# Nanobody designs against a Morganellaceae DUF262 domain-containing protein

Target: MKLAYPRTKENYTLKVLRLYALTEIFVTPPVVTGDIYTVDLALLHIMTPNNHFKDESKIASLKHSYTHGEKVSPLLVSVVIVDGLPKLAVMDGFQRYCALMEIVAEGGQIEGVDVKEA

Starting nanobody (numbered sequentially, as is the target): QVQLQESGGGLVQAGGSLRLSCAASERTISRLSVGWFRQAPGREREFLAQIRSRDGSTYYAESVKDRTTISRDNAKNTVYLEMNNLNADDTGIYFCAAVYGVSFTNDKGYHYWGQGTQVTVSS

Here is the predicted structure of the unmutated complex.
Amino acid sequence: MKLAYPRTKENYTLKVLRLYALTEIFVTPPVVTGDIYTVDLALLHIMTPNNHFKDESKIASLKHSYTHGEKVSPLLVSVVIVDGLPKLAVMDGFQRYCALMEIVAEGGQIEGVDVKEA
Amino acid sequence: QVQLQESGGGLVQAGGSLRLSCAASERTISRLSVGWFRQAPGREREFLAQIRSRDGSTYYAESVKDRTTISRDNAKNTVYLEMNNLNADDTGIYFCAAVYGVSFTNDKGYHYWGQGTQVTVSS
């Protein structure tokens, strides 16, 4: 099920994505504080999949923060279209993304990820 | 620091029902995913039910889903477990456990635990 997108601008943004109801597939419930959105982890996309650097101590600290109610900065993302579907390319926040993926690998379900337009 | 306290345990007749409460400190229950577990004598601790922080969705262990309800009252900062049609196999210590931002059915994923409340089912 594919929605027609307006071509008045070349770039898709989080605001445009929301306006054309694409976020209804991936975001429930939306939390909007200024320009911060809460999205499904499955929407996140790593544009450079061969980036191998992980900072294990920072990842461990971020996992603690995510699971103990401590504030973690939103990831910076840009909207891209991958195989006809919108994805949020991570522009900043690789260690935060890794921390979230490790929580999932340990059997957790992430209830939402804070992001903002890069 | 989140602290959890269970209440509502005690002696219950077979065929009866229980309603357990899990009260959280610091007005935090709306940010916590909460799970209920129990441990019968001589058995491993088993998952019963969870309620997710963000959307309040619930998940139940298959063995108890037909007679169990988990719910949350944000105003009272409390999560409840109701279980009907009790039998002797339901005897044990019942624990609530919590974690921020995620949910688990594995007890190792929960960071905050109550002390437990004893439930004894008599015939």

All structures and binding effects here are computed estimates that no experiment has tested.

## 1. V99A + Y100W

In the binder's CDR3, V99 rests against target T67, while Y100 makes a backbone hydrogen bond with T67 and lies along target T67, H68 and G69. The edits are predicted to hurt binding. No reliable complex emerges, so the cause is uncertain: alanine may leave a gap, or tryptophan may be too bulky.

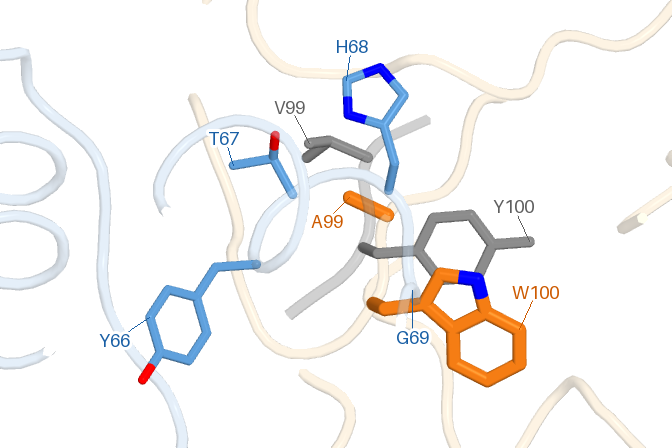
V99A + Y100W near target T67, H68 and G69, with old side chains gray, new ones orange and target residues blue. Throughout, dashed lines are the polar contacts of just the one model drawn; the description keeps to bonds found in a majority of the models.

## 2. Y100E + H111Y

Binder Y100 lines target T67 to G69, and H111, also in CDR3, contacts target T67 and hydrogen-bonds to target H68. Predicted affinity is lower than the parent's. The model cannot place this variant with confidence; trading a ring for a negative charge at 100 and enlarging 111 are both plausible costs.

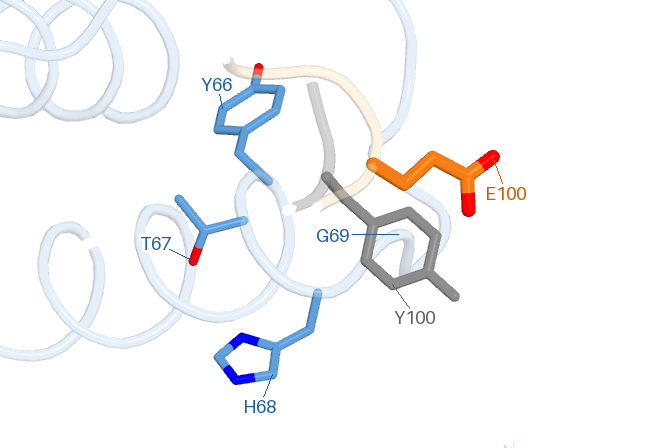
Y100E beside target Y66 to G69.

## 3. S33T + R52K

Binder S33 in CDR1 hydrogen-bonds to target E111, and R52 in CDR2 forms a salt bridge with it. In the model, the edited binder holds the target about as firmly, and the parent stays. T33 keeps the hydrogen bond. K52 loses the salt bridge but still touches E111 and bonds to target Q109, while binder V102 gains contact with target T67. These exchanges may roughly cancel.

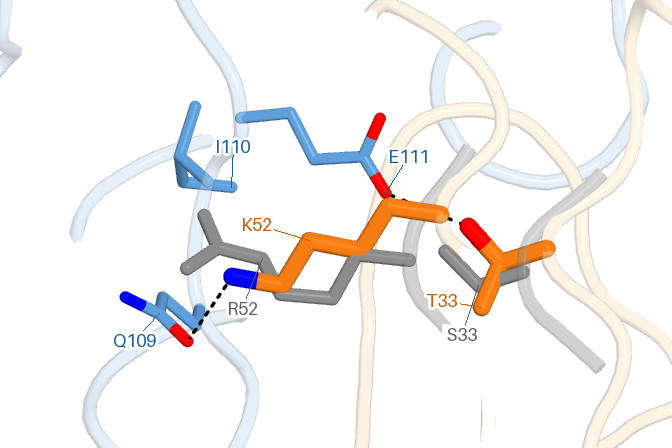
S33T + R52K around target Q109 and E111.

## 4. S33A + R54L + Y100V

Binder S33 and CDR2's R54 both hydrogen-bond to target E111, and Y100 covers target T67 to G69. With these edits, the complex is expected to form less readily. Its geometry is unresolved, but alanine and leucine side chains cannot hydrogen-bond, and valine offers less surface than tyrosine.

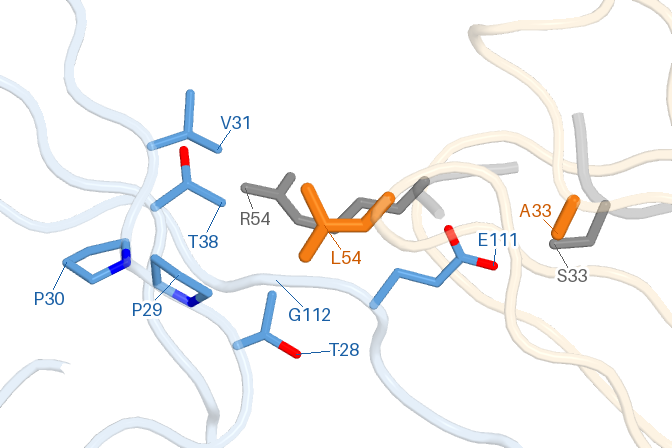
S33A + R54L near target T28, T38 and E111.

## 5. Y100T + V102I

Binder Y100 sits along target T67 to G69, and V102 nestles against target I103 and I110. The prediction comes out worse than for the parent, with no dependable binding arrangement. Isoleucine could crowd that hydrophobic patch, though loss of the tyrosine ring is a feature shared with designs 1, 2 and 4.

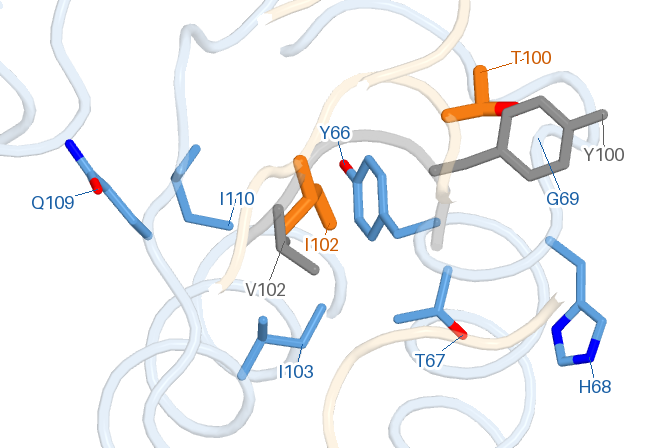
Y100T + V102I with target T67 to G69, I103 and I110.

## 6. G101R + S103A

Binder G101 and S103 pair backbone to backbone with target E111 and Q109, respectively. This variant is predicted to perform far better and becomes the parent.

Both pairings survive. R101 also leans on target Y66 and hydrogen-bonds to the backbone of target S65, Y66 and E70. Binder R54 gains a bond to target T38's backbone and V102 reaches target G108, although H111 loses its bond to target H68. Arginine's positive tip suits the carbonyls exposed at a helix end, a likely benefit, but A103 may contribute too.

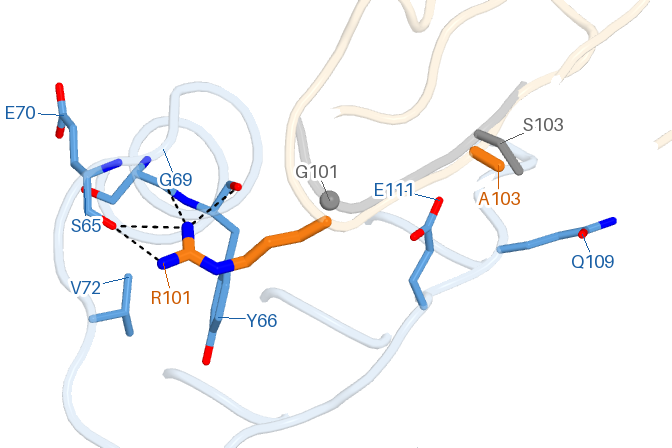
G101R + S103A among target S65, Y66, E70, Q109 and E111.

## 7. S53N + V99L + A103Y

Binder S53 in CDR2 hydrogen-bonds to target E111, V99 touches target T67, and A103 pairs with the backbone of target Q109. Together the edits are predicted to hurt binding badly. No trustworthy complex is available to inspect, but every side chain grows, so crowding is possible.

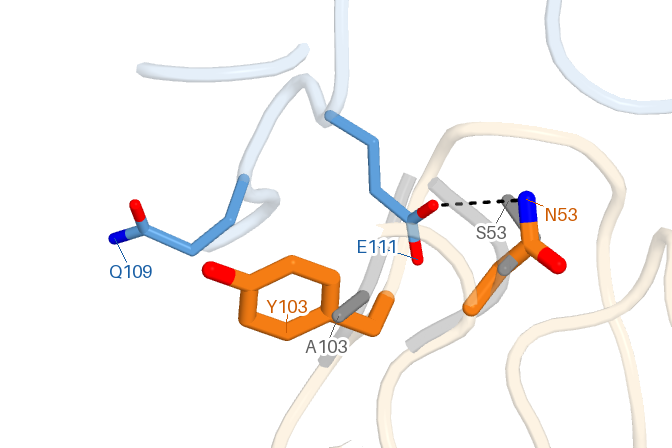
S53N + A103Y beside target Q109 and E111.

## 8. S33H + R54H

Binder S33 bonds to target E111. R54 hydrogen-bonds to the backbone of target P29, T38 and E111 and forms a salt bridge with target D40. The variant's computed affinity is far below the parent's, and its placement is uncertain. Histidine is shorter than arginine and mostly neutral, so it probably cannot sustain that network; it may also be too large at 33.

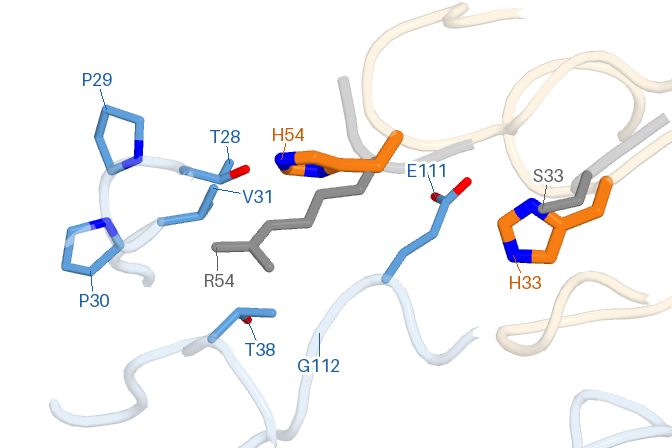
S33H + R54H near target P29, T38 and E111.

## 9. S33T + R101Q + A103S

Binder S33 bonds to target E111, R101 to the backbone of target S65, Y66, E70 and E111, and A103 to that of target Q109. The modeled binder holds the target much less firmly.

T33 and S103 preserve their contacts. Q101 still touches Y66 and pairs with E111, but the bonds to S65, Y66 and E70 vanish, as does binder V102's contact with target G108. Glutamine's shorter reach is a likely factor in this arrangement.

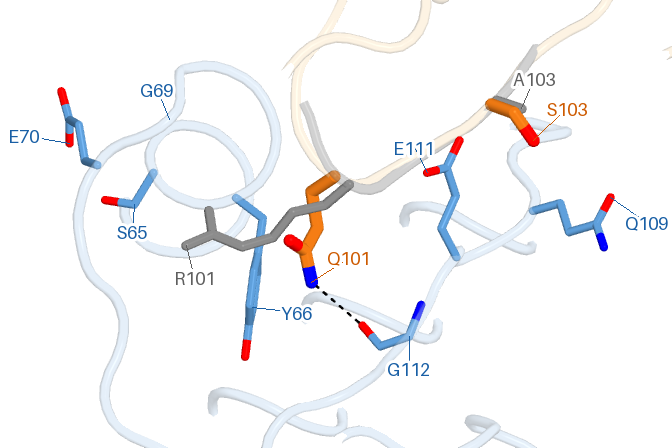
R101Q + A103S with target S65, Y66, E70, Q109 and E111.

## 10. R52K + R101Q

Binder R52 bonds to target Q109 and touches target E111, while R101 engages the backbone at target S65, Y66 and E70. This complex is expected to form less readily than the parent's.

K52 reproduces the old contacts. Q101 exchanges those backbone bonds for one to target G112, and binder V102 slips off target I110. Since R52K was tolerated in design 3, suspicion falls mainly on position 101.

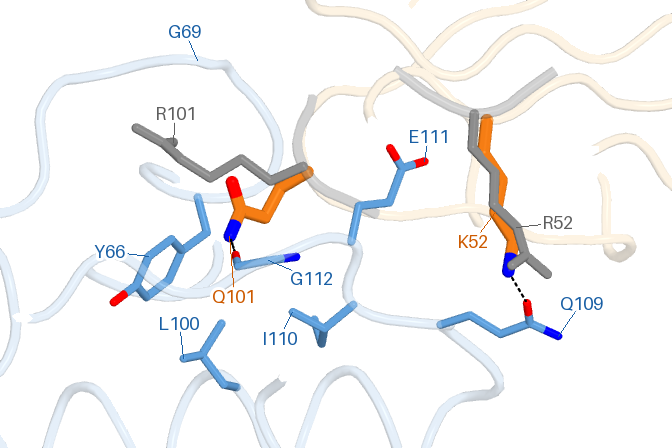
R52K + R101Q around target Y66, Q109, E111 and G112.

## 11. S53R + F104Y

Binder S53 hydrogen-bonds to target E111, and F104 in CDR3 lies over target G107 and G108. The computed result is worse than the parent's.

Y104 covers the same glycines with no new bond from its hydroxyl, and R53 bonds to E111's backbone without forming a salt bridge. Binder R54 gains contact with target T38 but loses a bond to E111's backbone, and V102 leaves target I110. The added bulk may unsettle these neighbors.

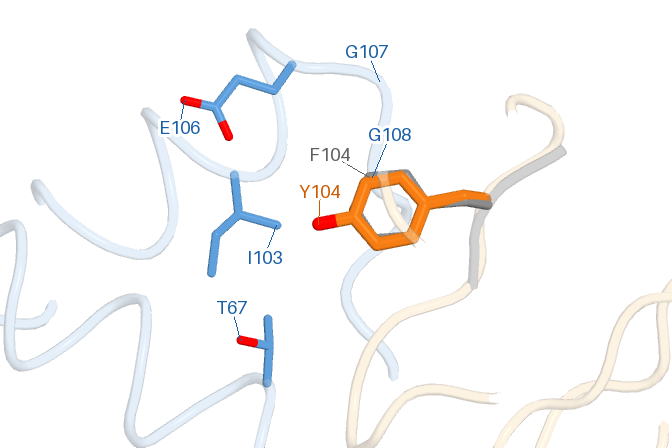
F104Y next to target G107 and G108.

## 12. R52K + A103S + Y112A

Binder R52 and A103 both bond to target Q109, and Y112 in CDR3 leans on target H68. The variant is predicted to perform far worse than the parent.

K52 and S103 keep their contacts, but A112 has no steady partner. Binder H111 detaches from target T67 and V102 from target G108, although R54 gains contact with target T38. A looser grip on the T67–H68 helix end may explain the drop.

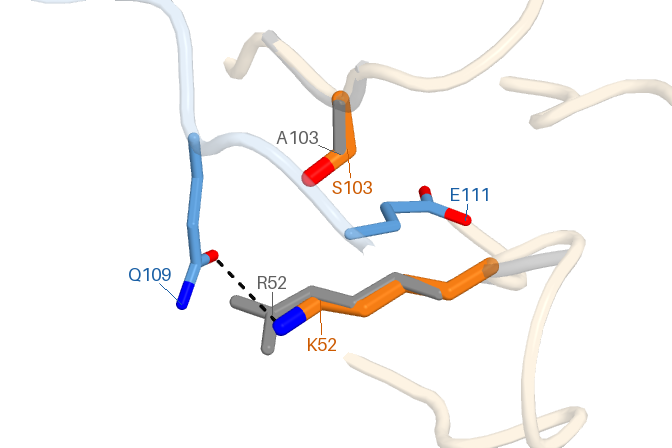
R52K + A103S beside target Q109 and E111.

## 13. H111G + Y112A

Binder H111 hydrogen-bonds to target T67 and touches target H68, which Y112 also contacts. The pair is predicted to help binding, and this design becomes the parent.

G111 pairs with T67's backbone and A112 still touches H68. The binder's N-terminus joins in, Q1 meeting target H68 and E70 and V2 pairing with H68's backbone. Binder R31 loses its bond to target G69, and S33 and S53 lose theirs to target E111. Removing both rings probably lets the binder settle closer to the helix end, which Y112A did not achieve in design 12, where H111 remained.

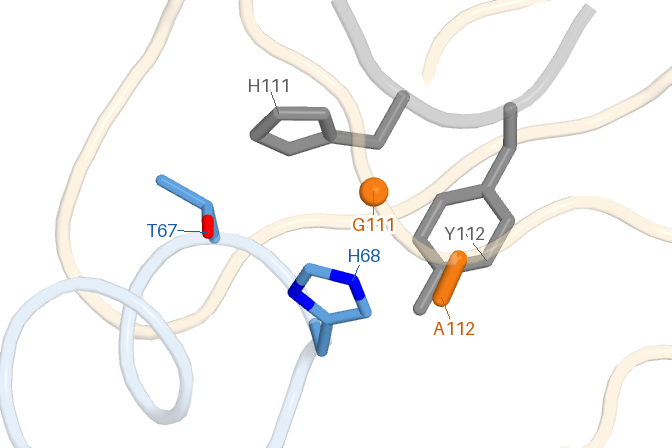
H111G + Y112A against target T67 and H68.

## 14. S53G + Y100G

Binder S53 now only grazes target E111. Y100 pairs with target Y66's backbone, lies against target Y66 and G69 to V72, and bonds to target D114. Predicted affinity falls far below the parent's, with no convincing complex. Losing tyrosine's broad surface seems the likelier cause, though either glycine could loosen its loop.

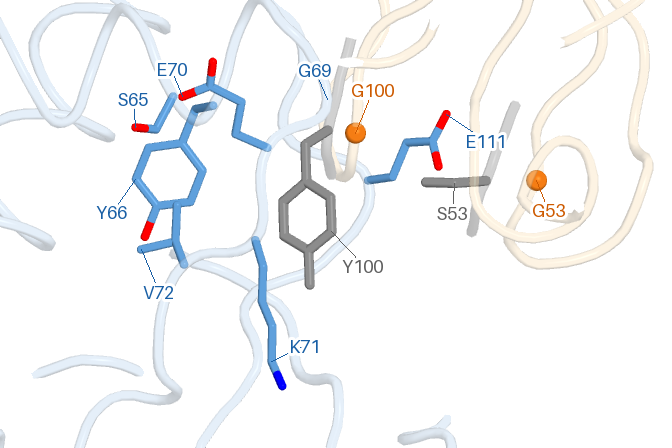
S53G + Y100G with target Y66, G69 to V72 and E111.

## 15. R101Q + V102N + G109T

Binder R101 now bonds to target T38 and E111 and forms a salt bridge with target D114. V102 sits against target Y66 and I103, and G109 in CDR3 brushes target T67. The edited binder is expected to hold on much less firmly. Its position is unresolved; polar asparagine may suit the hydrophobic patch poorly, threonine may distort the loop, and glutamine gives up the charge.

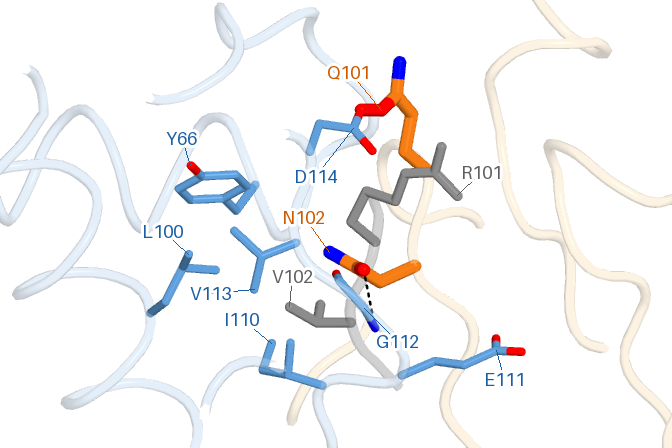
R101Q + V102N near target Y66, E111 and D114.

## 16. V99F + Y100R

Binder V99 touches target T67, and Y100 spreads across target Y66 and G69 to V72. The complex is predicted to form far less readily, and no clear binding mode appears. Phenylalanine may not fit beside T67, while arginine would replace a flat ring with a positive charge near target K71.

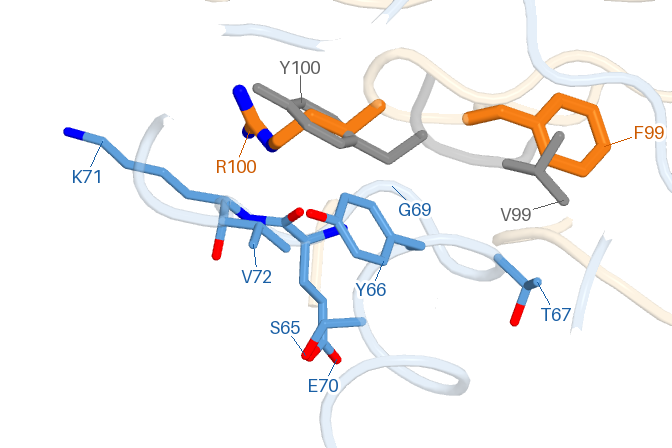
V99F + Y100R beside target Y66, T67 and K71.

## 17. R52H + Y100I + R101M

Binder R52 and R101 form salt bridges with target E111 and D114, respectively, and Y100 covers target Y66 and G69 to V72. The prediction is far worse than for the parent. Without a credible complex the effects cannot be separated, but the edits remove both positive charges and the tyrosine ring.

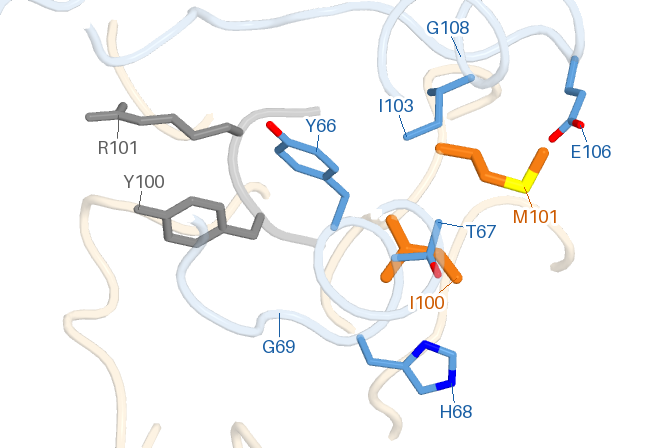
Y100I + R101M, laid onto the parent's pose, near target Y66 to G69.

## 18. S33T + R101Q + A103S

Binder S33 is at the fringe of target E111, R101 engages target T38, E111 and D114, and A103 pairs with target Q109 and touches E111. The variant is predicted to perform better than the parent, and its edits are kept.

T33 stays peripheral. Q101 pairs with the backbone of target E111 and G112 and bonds to D114, while S103 adds a hydrogen bond to E111. Binder R31 leaves the like charge of target K71 and takes over the bond to T38 and the salt bridge with D114, though R52 loses its bond to Q109 and its salt bridge.

The same edits fared far worse in design 9. The likely difference is that H111G + Y112A has shifted the interface, so R31 can now assume R101's role.

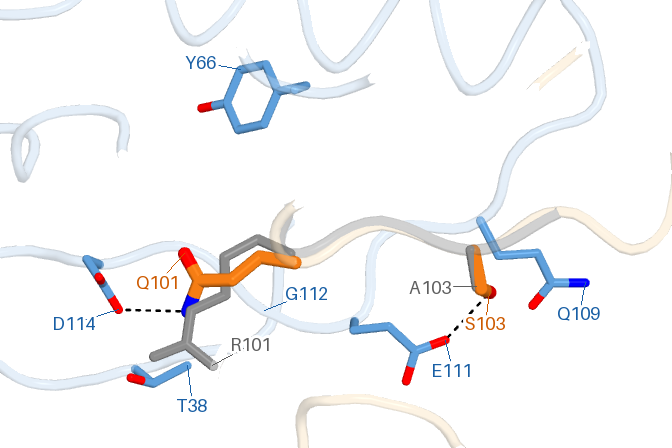
R101Q + A103S among target T38, Q109, E111, G112 and D114.

## What this target wants from a binder

Design 18 is the best overall, with a confidently modeled interface and predicted binding far better than the start's. Its net edits are S33T + G101Q + H111G + Y112A.

Final sequence: QVQLQESGGGLVQAGGSLRLSCAASERTISRLTVGWFRQAPGREREFLAQIRSRDGSTYYAESVKDRTTISRDNAKNTVYLEMNNLNADDTGIYFCAAVYQVSFTNDKGYGAWGQGTQVTVSS

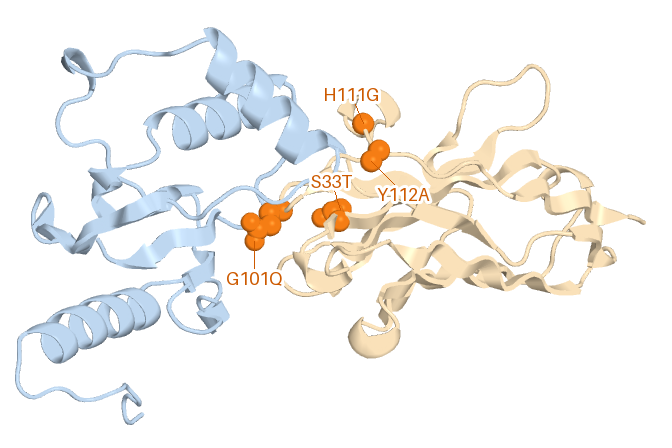
The final complex, with the target pale blue, the binder pale orange and side chains that differ from the start as orange spheres.

The predictions favor a CDR3 that joins two target regions largely through backbone hydrogen bonds: binder 101 and 103 pair along target Q109 to G112, while binder 100 and 111 hold the helix end at target Y66 to H68. Small residues at binder 111 and 112 together appear to let the N-terminus join in.

They also favor tyrosine at binder 100, across target G69 to V72, and compact valines at 99 and 102, against target T67 and I103. Binder F104 covers target G107 and G108, and R54 supplies a long, positive side chain for target D40 and nearby backbone. Position 101 suits a long hydrogen-bond donor: arginine while H111 and Y112 remain, or glutamine, alongside T33 and S103, once R31 can reach target D114.

The predictions argue against replacing binder Y100 or R54, enlarging 53 or 103 beyond serine, and making 102 polar. Every design doing so fares worse, but each carries several edits, so these cautions remain inferences.